The target is an NHLP-related RiPP peptide from Dokdonella sp.

Target sequence: MIKGTPSSDAIAKVLERLSTDRDFREQMLGDPVGAMQAHGIDVDPQGVPATRKLPSMADVASIHKQFVADPQTDKSCIAVLLVVGAK

Starting nanobody, numbered sequentially like the target: QVQLQESGGGVVGPGGSLRLACAFSGRINSETIIAWFRQTPGEERDFVAAINLKRGYKSYGDFVEGRFTITRDNAKNTVNLQMNFLKPEDTADYYCAAITDVDRLADFDYWGQGTQVTVSS

Co-folded model of the target and the binder:
């Protein structure tokens, strides 16, 4: 789903925007590949659930706070966001 | 390769609480996500909550509205779902599921047998 190793700065910025920016959340729901690419994160759309949902802004803010306290370049925080649409 | 078993379901009145547990074993890695789903007969499954086992990142379905909390118990190898302020619409079979390959988030590969939660009015 997420290709390569995105920078921790890119991940932190996506999390920040998903927690504060309603327009970016709409972009992520409509075109997750494009929204992530704007931050240099390559996404294979076949790995993303067909039903697209996002956690609440408050839930994303909690993930963002945890990530910033111990930033790692890994997929797990983004993956946990995207599985909300899984069935 | 991964085995999951739910427990903790039961019958409670409205406003009540239950704690579900998902015991997991097998080939777990640092990318594993354990999630809870629920299903009412004749309806599609609904996502309830997920946790990444290594980092503890959590997400919740929109209907949860702060009423449920997902946690990991490292000593018991369980993922727990604390369910508070239960409503009749929370009545469902609850399943835990696992994905060990975060590159394929559309498909949870492993499923438990389910545990029934009934909230009677």
């Amino acid at each position: 789903m997420i290709k390569g190793t995105p920078s921790s700065d890119a991940i932190a910025k996506v999390l920040e925007r998903l927690s504060t920016d309603r327009d970016f959340r709409e972009q992520m729901l409509g075109d997750p590949v494009g929204a992530m690419q704007a931050h240099g994160i390559d996404v294979d759309p076949q790995g993303v659930p067909a039903t697209r949902k996002l956690p609440s802004m408050a839930d994303v803010a909690s993930i963002h706070k945890q990530f910033v306290a111990d930033p790692q370049t890994d997929k797990s925080c983004i993956a946990v966001l995207l599985v909300v649409g899984a069935k | 390769q991964v085995q999951l078993q739910e427990s903790g379901g039961g019958v409670v009145g409205p406003g009540g609480s239950l704690r579900l547990a998902c015991a997991f074993s097998g080939r777990i890695n640092s990318e594993t996500i354990i999630a809870w789903f629920r299903q009412t007969p004749g309806e599609e499954r609904d996502f309830v909550a997920a946790i990444n086992l290594k980092r503890g990142y959590k997400s919740y379905g929109d209907f949860v509205e702060g009423r449920f909390t997902i946690t990991r118990d490292n000593a018991k190898n369980t993922v727990n779902l604390q369910m508070n302020f239960l409503k009749p619409e929370d009545t469902a079979d609850y399943y835990c599921a696992a994905i060990t390959d975060v590159d394929r988030l559309a498909d949870f590969d492993y499923w438990g047998q389910g545990t029934q939660v009934t909230v009677s009015s």

All structures and effects on binding described here are computed predictions, not measurements.

The first design carries Y57F in CDR2, where the binder's tyrosine rests against target I63, Q66, F67, S76, C77 and V80. The edit is expected to reduce affinity and is not kept. Phenylalanine retains most of these contacts but loses S76 and V80, and binder R55 lets go of target Q72. The hydroxyl may help seat the loop in this sequence context.

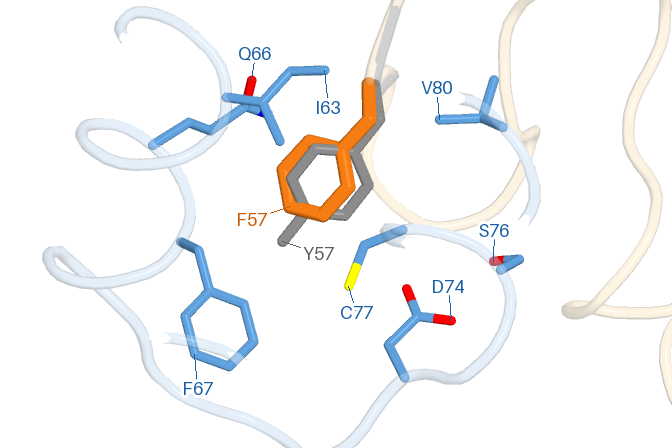
Y57F with target I63, Q66, F67, S76, C77 and V80, showing the old side chain in gray, the new in orange and the target in blue. In every panel, a dashed line is a polar contact in that particular model; some don't hold up in repeat predictions, and the text doesn't count them.

S59Y replaces a CDR2 serine that touches target V80 and hydrogen-bonds to its backbone. The modelled interface deteriorates sharply. Tyrosine reaches target I63, C77 and V80, but the hydrogen bond disappears and the pose shifts, suggesting that the ring is too large for the serine's place.

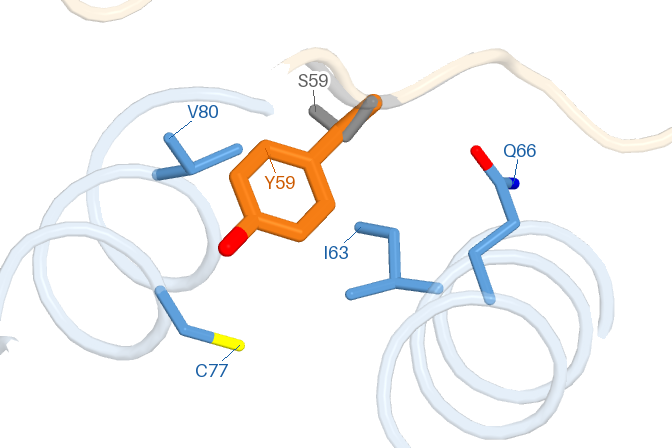
S59Y with target I63, Q66, C77 and V80, the old binder overlaid on the new pose.

A106D changes a CDR3 alanine that only grazes target G47, V48 and P49. This design is expected to be a stronger binder and becomes the current lead. The aspartate is just as loosely engaged, and the only new contact is between binder S59 and target P55, so the contacts do not readily explain the gain.

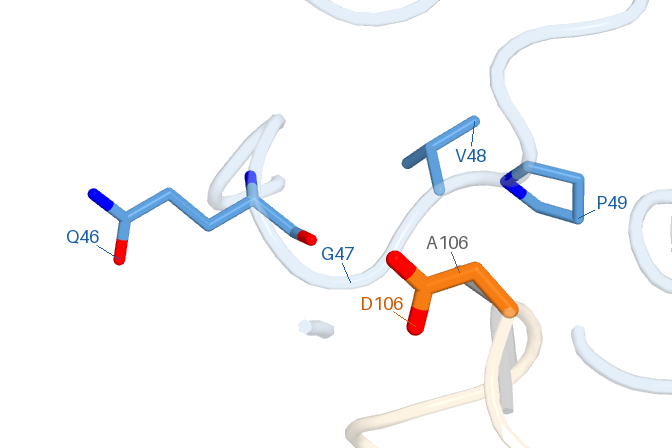
A106D with target Q46, G47, V48 and P49.

N52T/V102D alters a CDR2 asparagine lying against target S76 and a CDR3 valine lying against target K75 and A79. The pair is expected to enhance affinity, and both edits join the current lead. T52 keeps S76 and adds V80, plausibly through its methyl group, while D102 trades the valine's contacts for a backbone-to-backbone hydrogen bond with target M1. Binder D106 now bonds to the backbone of target A50. Neither edit can be credited alone.

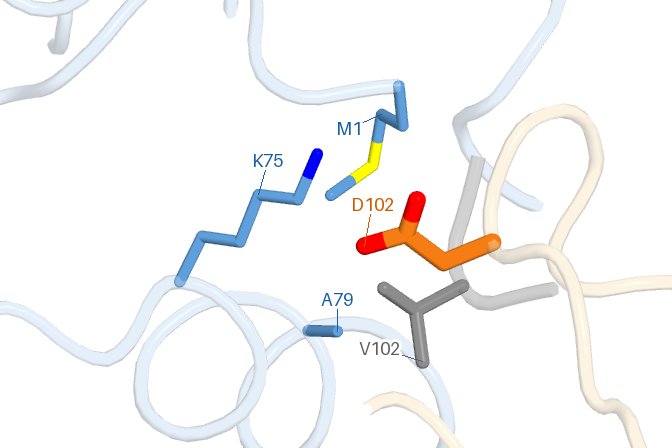
V102D with target M1, K75 and A79.

The next design is E31D/Y57F/D103Y. In the current lead, E31 in CDR1 skims target K75 and S76, Y57 contacts target I63, Q66, F67 and C77, and D103 in CDR3 sits loosely by target M1, Q46 and G47. The modelled interface improves, and all three edits are carried forward. D31 remains peripheral, F57 keeps the tyrosine's partners, and Y103 lies against target M1, K75, S76 and A79. The ring may cover the surface that V102 vacated, although no design isolates this edit. Y57F may cost less here because the tyrosine had already lost its contacts with S76 and V80.

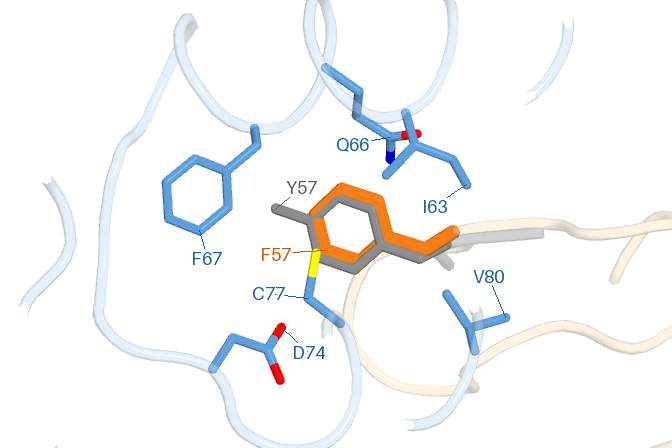
Y57F with target I63, Q66, F67, D74, C77 and V80.

F57M/R104Y/L105Y replaces that phenylalanine and two CDR3 residues. R104 hydrogen-bonds to target Q46, while L105 nestles among target M1, P49, A79, L82 and V83 and makes a backbone hydrogen bond with G47. The design is expected to be a much weaker binder. M57 loses I63, Y104 touches Q46 and G47 without a hydrogen bond, and Y105 loses both M1 and the backbone bond. Any of these losses could contribute.

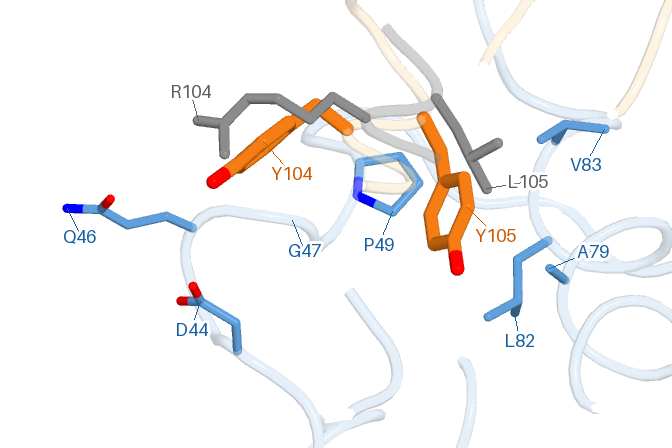
L105Y and R104Y with target Q46, G47, P49, A79, L82 and V83.

I33Y enlarges a CDR1 isoleucine that contacts target S76. It is expected to reduce affinity substantially. The tyrosine meets target A79 instead, while binder Y103 loses target M1 and binder D62 loses its salt bridge to target K53. These scattered losses suggest that the bulkier side chain disturbs how the binder sits.

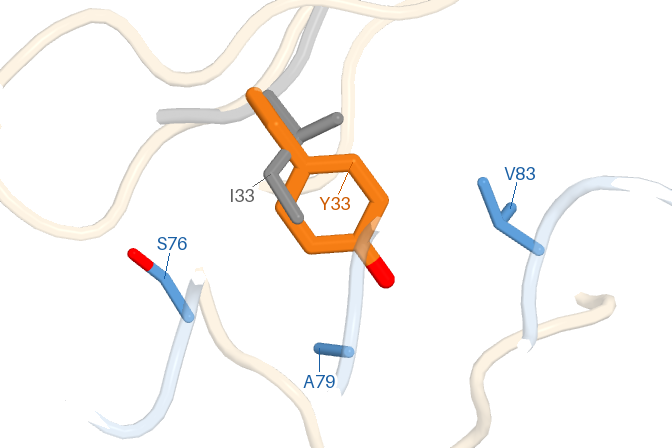
I33Y with target S76, A79 and V83.

D31L/G56A/F108Y edits two marginal positions, D31 near target S76 and G56 in CDR2 near target Q66, along with F108 in CDR3, which leans on target V83. The modelled interface deteriorates markedly. L31 has no consistent partner, A56 stays marginal, and Y108 only brushes V83 and A86. An added hydroxyl may suit this nonpolar patch poorly, but the other edits could also be responsible.

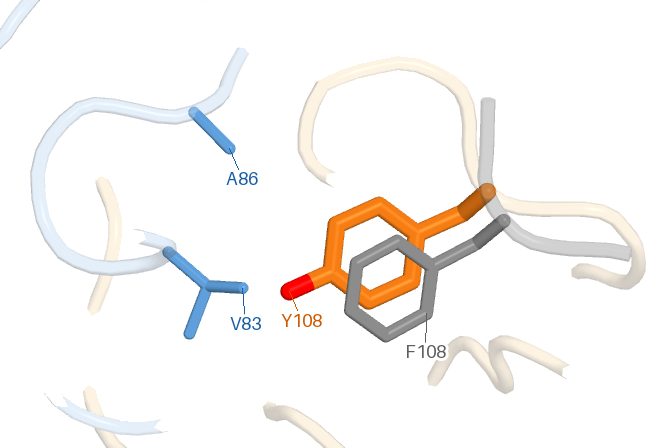
F108Y with target V83 and A86.

Y103D/R104K removes the binder's ring from target M1, K75, S76 and A79 and shortens the side chain bonded to target Q46. A large drop in affinity is expected. Both new residues make only glancing contacts around target Q46 and G47. Losing the aromatic packing and the arginine's hydrogen bond together is the likely cause, and keeping a positive charge at position 104 does not preserve that bond.

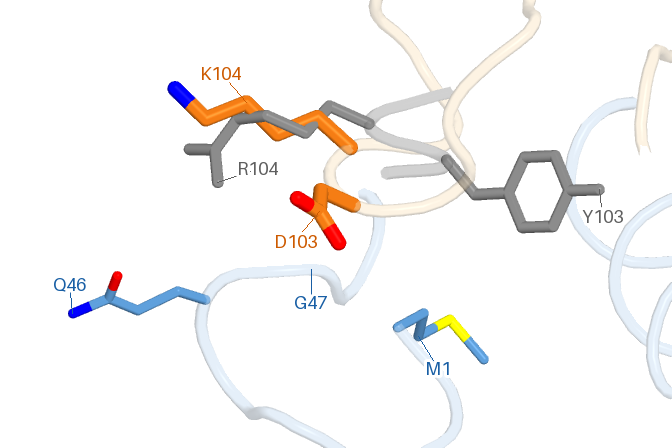
Y103D and R104K with target M1, Q46 and G47, the old binder overlaid on the new pose.

In T52Y/R55V/D106W, the outgoing threonine touches target S76 and V80, and the CDR2 arginine hydrogen-bonds to the backbone of target Q66 and D70. The aspartate contacts target P49 and bonds to the backbone of target A50 and K87. The design is expected to be a far weaker binder. It has no reliable modelled pose, so new contacts cannot be assigned. Crowding by the rings and the loss of polar side chains are both plausible causes.

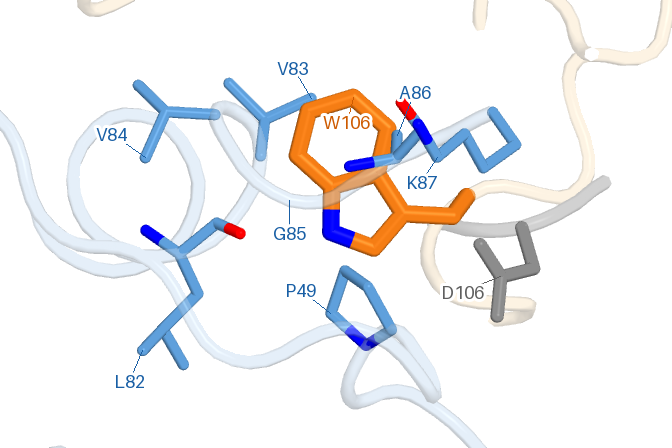
D106W with target P49 and L82 through K87, the variant overlaid on the earlier design's pose.

I33Y/G56T/D106W changes the isoleucine against target S76, the glycine beside target Q66 and the aspartate bonded to the target backbone. The modelled interface deteriorates severely, and no dependable binding arrangement emerges. I33Y was already unfavorable alone, so the result says little about the other two edits.

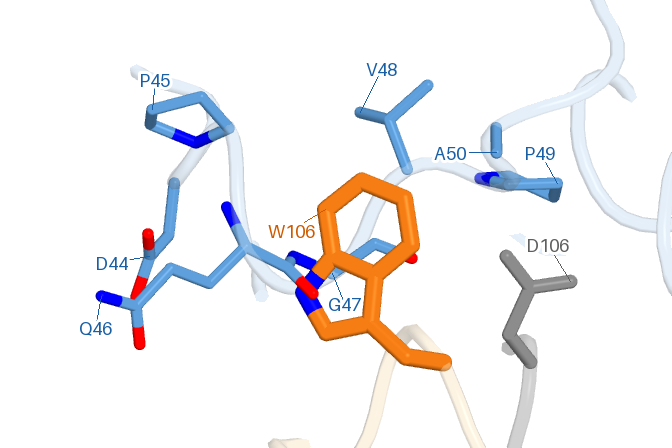
D106W with target D44 through A50, the variant overlaid on the earlier design's pose.

D102L/L105F replaces the aspartate whose backbone pairs with target M1 and the leucine set among target M1, P49, A79, L82 and V83. Affinity is expected to fall steeply. L102 contacts target K75, S76 and A79, and F105 keeps the bond to G47 but exchanges V83 for I2. Binder Y103 takes over the bond to M1, while binder I33, S59 and D62 lose contacts. The added nonpolar bulk may rearrange CDR3 at the expense of the wider interface.

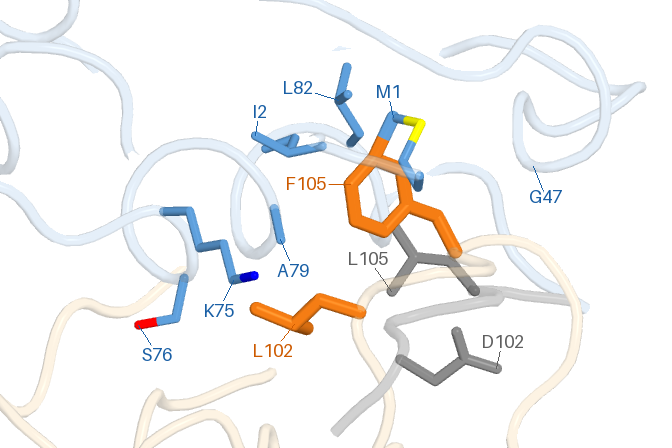
L105F and D102L with target M1, I2, G47, K75, S76, A79 and L82.

T52G removes the binder side chain that meets target S76 and V80. The design is expected to be a weaker binder than the current lead. Glycine hardly reaches either residue, and binder R104 and D106 lose their hydrogen bonds to target Q46 and A50. The threonine probably fills a small space and helps steady the pose.

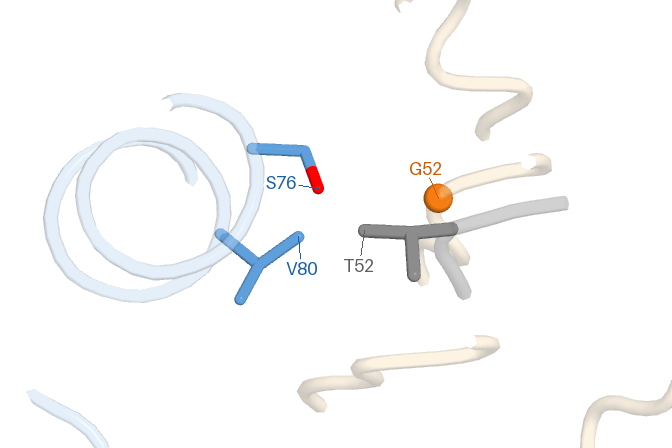
T52G with target S76 and V80.

A50S/T52A/F57H changes three CDR2 residues: an alanine at the edge of target V80 and V83, the threonine on target S76 and V80, and the phenylalanine on target I63, Q66, F67 and C77. The edits are expected to reduce affinity greatly. The binder cannot be placed with confidence, perhaps because all three reduce its nonpolar surface opposite a largely hydrophobic patch.

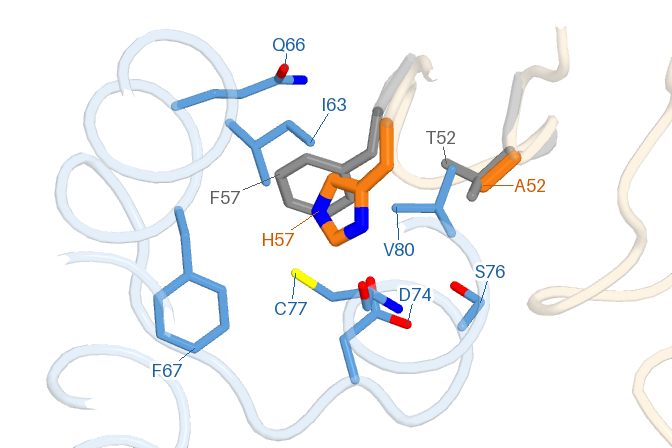
F57H and T52A with target I63, Q66, F67, S76, C77 and V80, the variant overlaid on the earlier design's pose.

A50W/T52Q/R55S replaces the same alanine and threonine near target V80, plus the arginine bonded to target Q66 and D70. The modelled interface becomes much poorer, and the pose is uncertain. Tryptophan and glutamine may overfill the space beside V80, while serine lacks the arginine's reach.

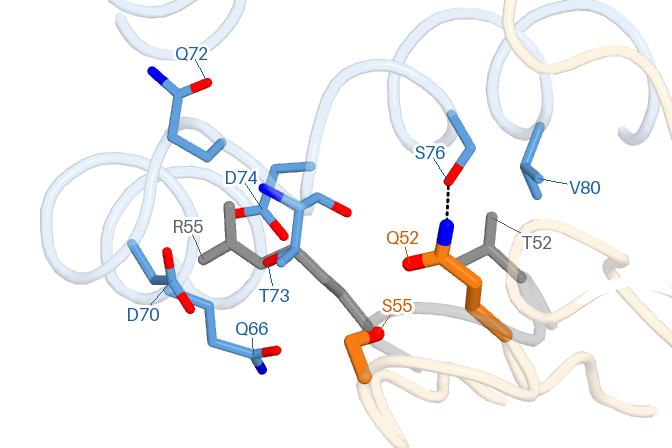
R55S and T52Q with target Q66, D70, Q72, D74, S76 and V80.

R55V/D106F puts hydrophobic residues in place of the arginine bonded to target Q66 and D70 and the aspartate bonded to target A50 and K87. This design is expected to bind far more weakly, and it yields no trustworthy pose. Neither new side chain can hydrogen-bond to the target backbone, which may explain the result, though their separate effects are unknown.

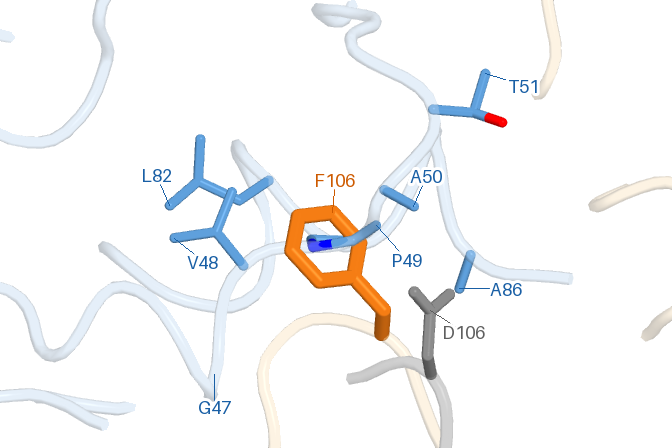
D106F with target G47 through T51, L82 and A86, the variant overlaid on the earlier design's pose.

The best design overall is the current lead, E31D/N52T/Y57F/V102D/D103Y/A106D. It has a confidently modelled interface and is expected to be a much stronger binder than the starting nanobody.

Final sequence: QVQLQESGGGVVGPGGSLRLACAFSGRINSDTIIAWFRQTPGEERDFVAAITLKRGFKSYGDFVEGRFTITRDNAKNTVNLQMNFLKPEDTADYYCAAITDDYRLDDFDYWGQGTQVTVSS

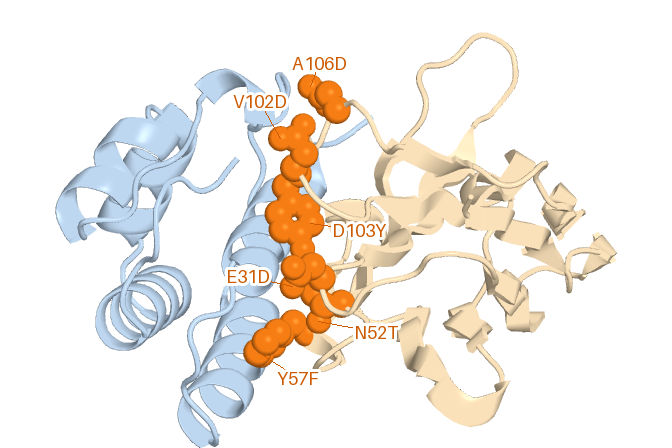
The final complex, with the target in pale blue, the binder in pale orange and side chains that differ from the start as orange spheres.

The predictions favor a binder that covers the target's helical surface with closely fitted side chains. These include an aromatic at binder position 57 against target I63, F67 and C77, tyrosine at 103 over target K75, S76 and A79, leucine at 105 among target P49, L82 and V83, and phenylalanine at 108 on target V83. Near target S76 and V80, they favor the compact binder residues I33, T52 and S59.

Polar contacts surround this core. Binder R55, D102 and D106 bond to the target backbone, and binder R104 bonds to target Q46. The framework, which no edit tested, contributes F47 against target V83 and V84, F37, R45 and D46 around target K87, and D62 opposite target K53.

The predictions most clearly disfavor tyrosine at binder positions 33 and 59 and glycine at 52. Larger rings at 105 and replacements of R55, R104 or D106 also appear best avoided, although that evidence comes only from combined edits.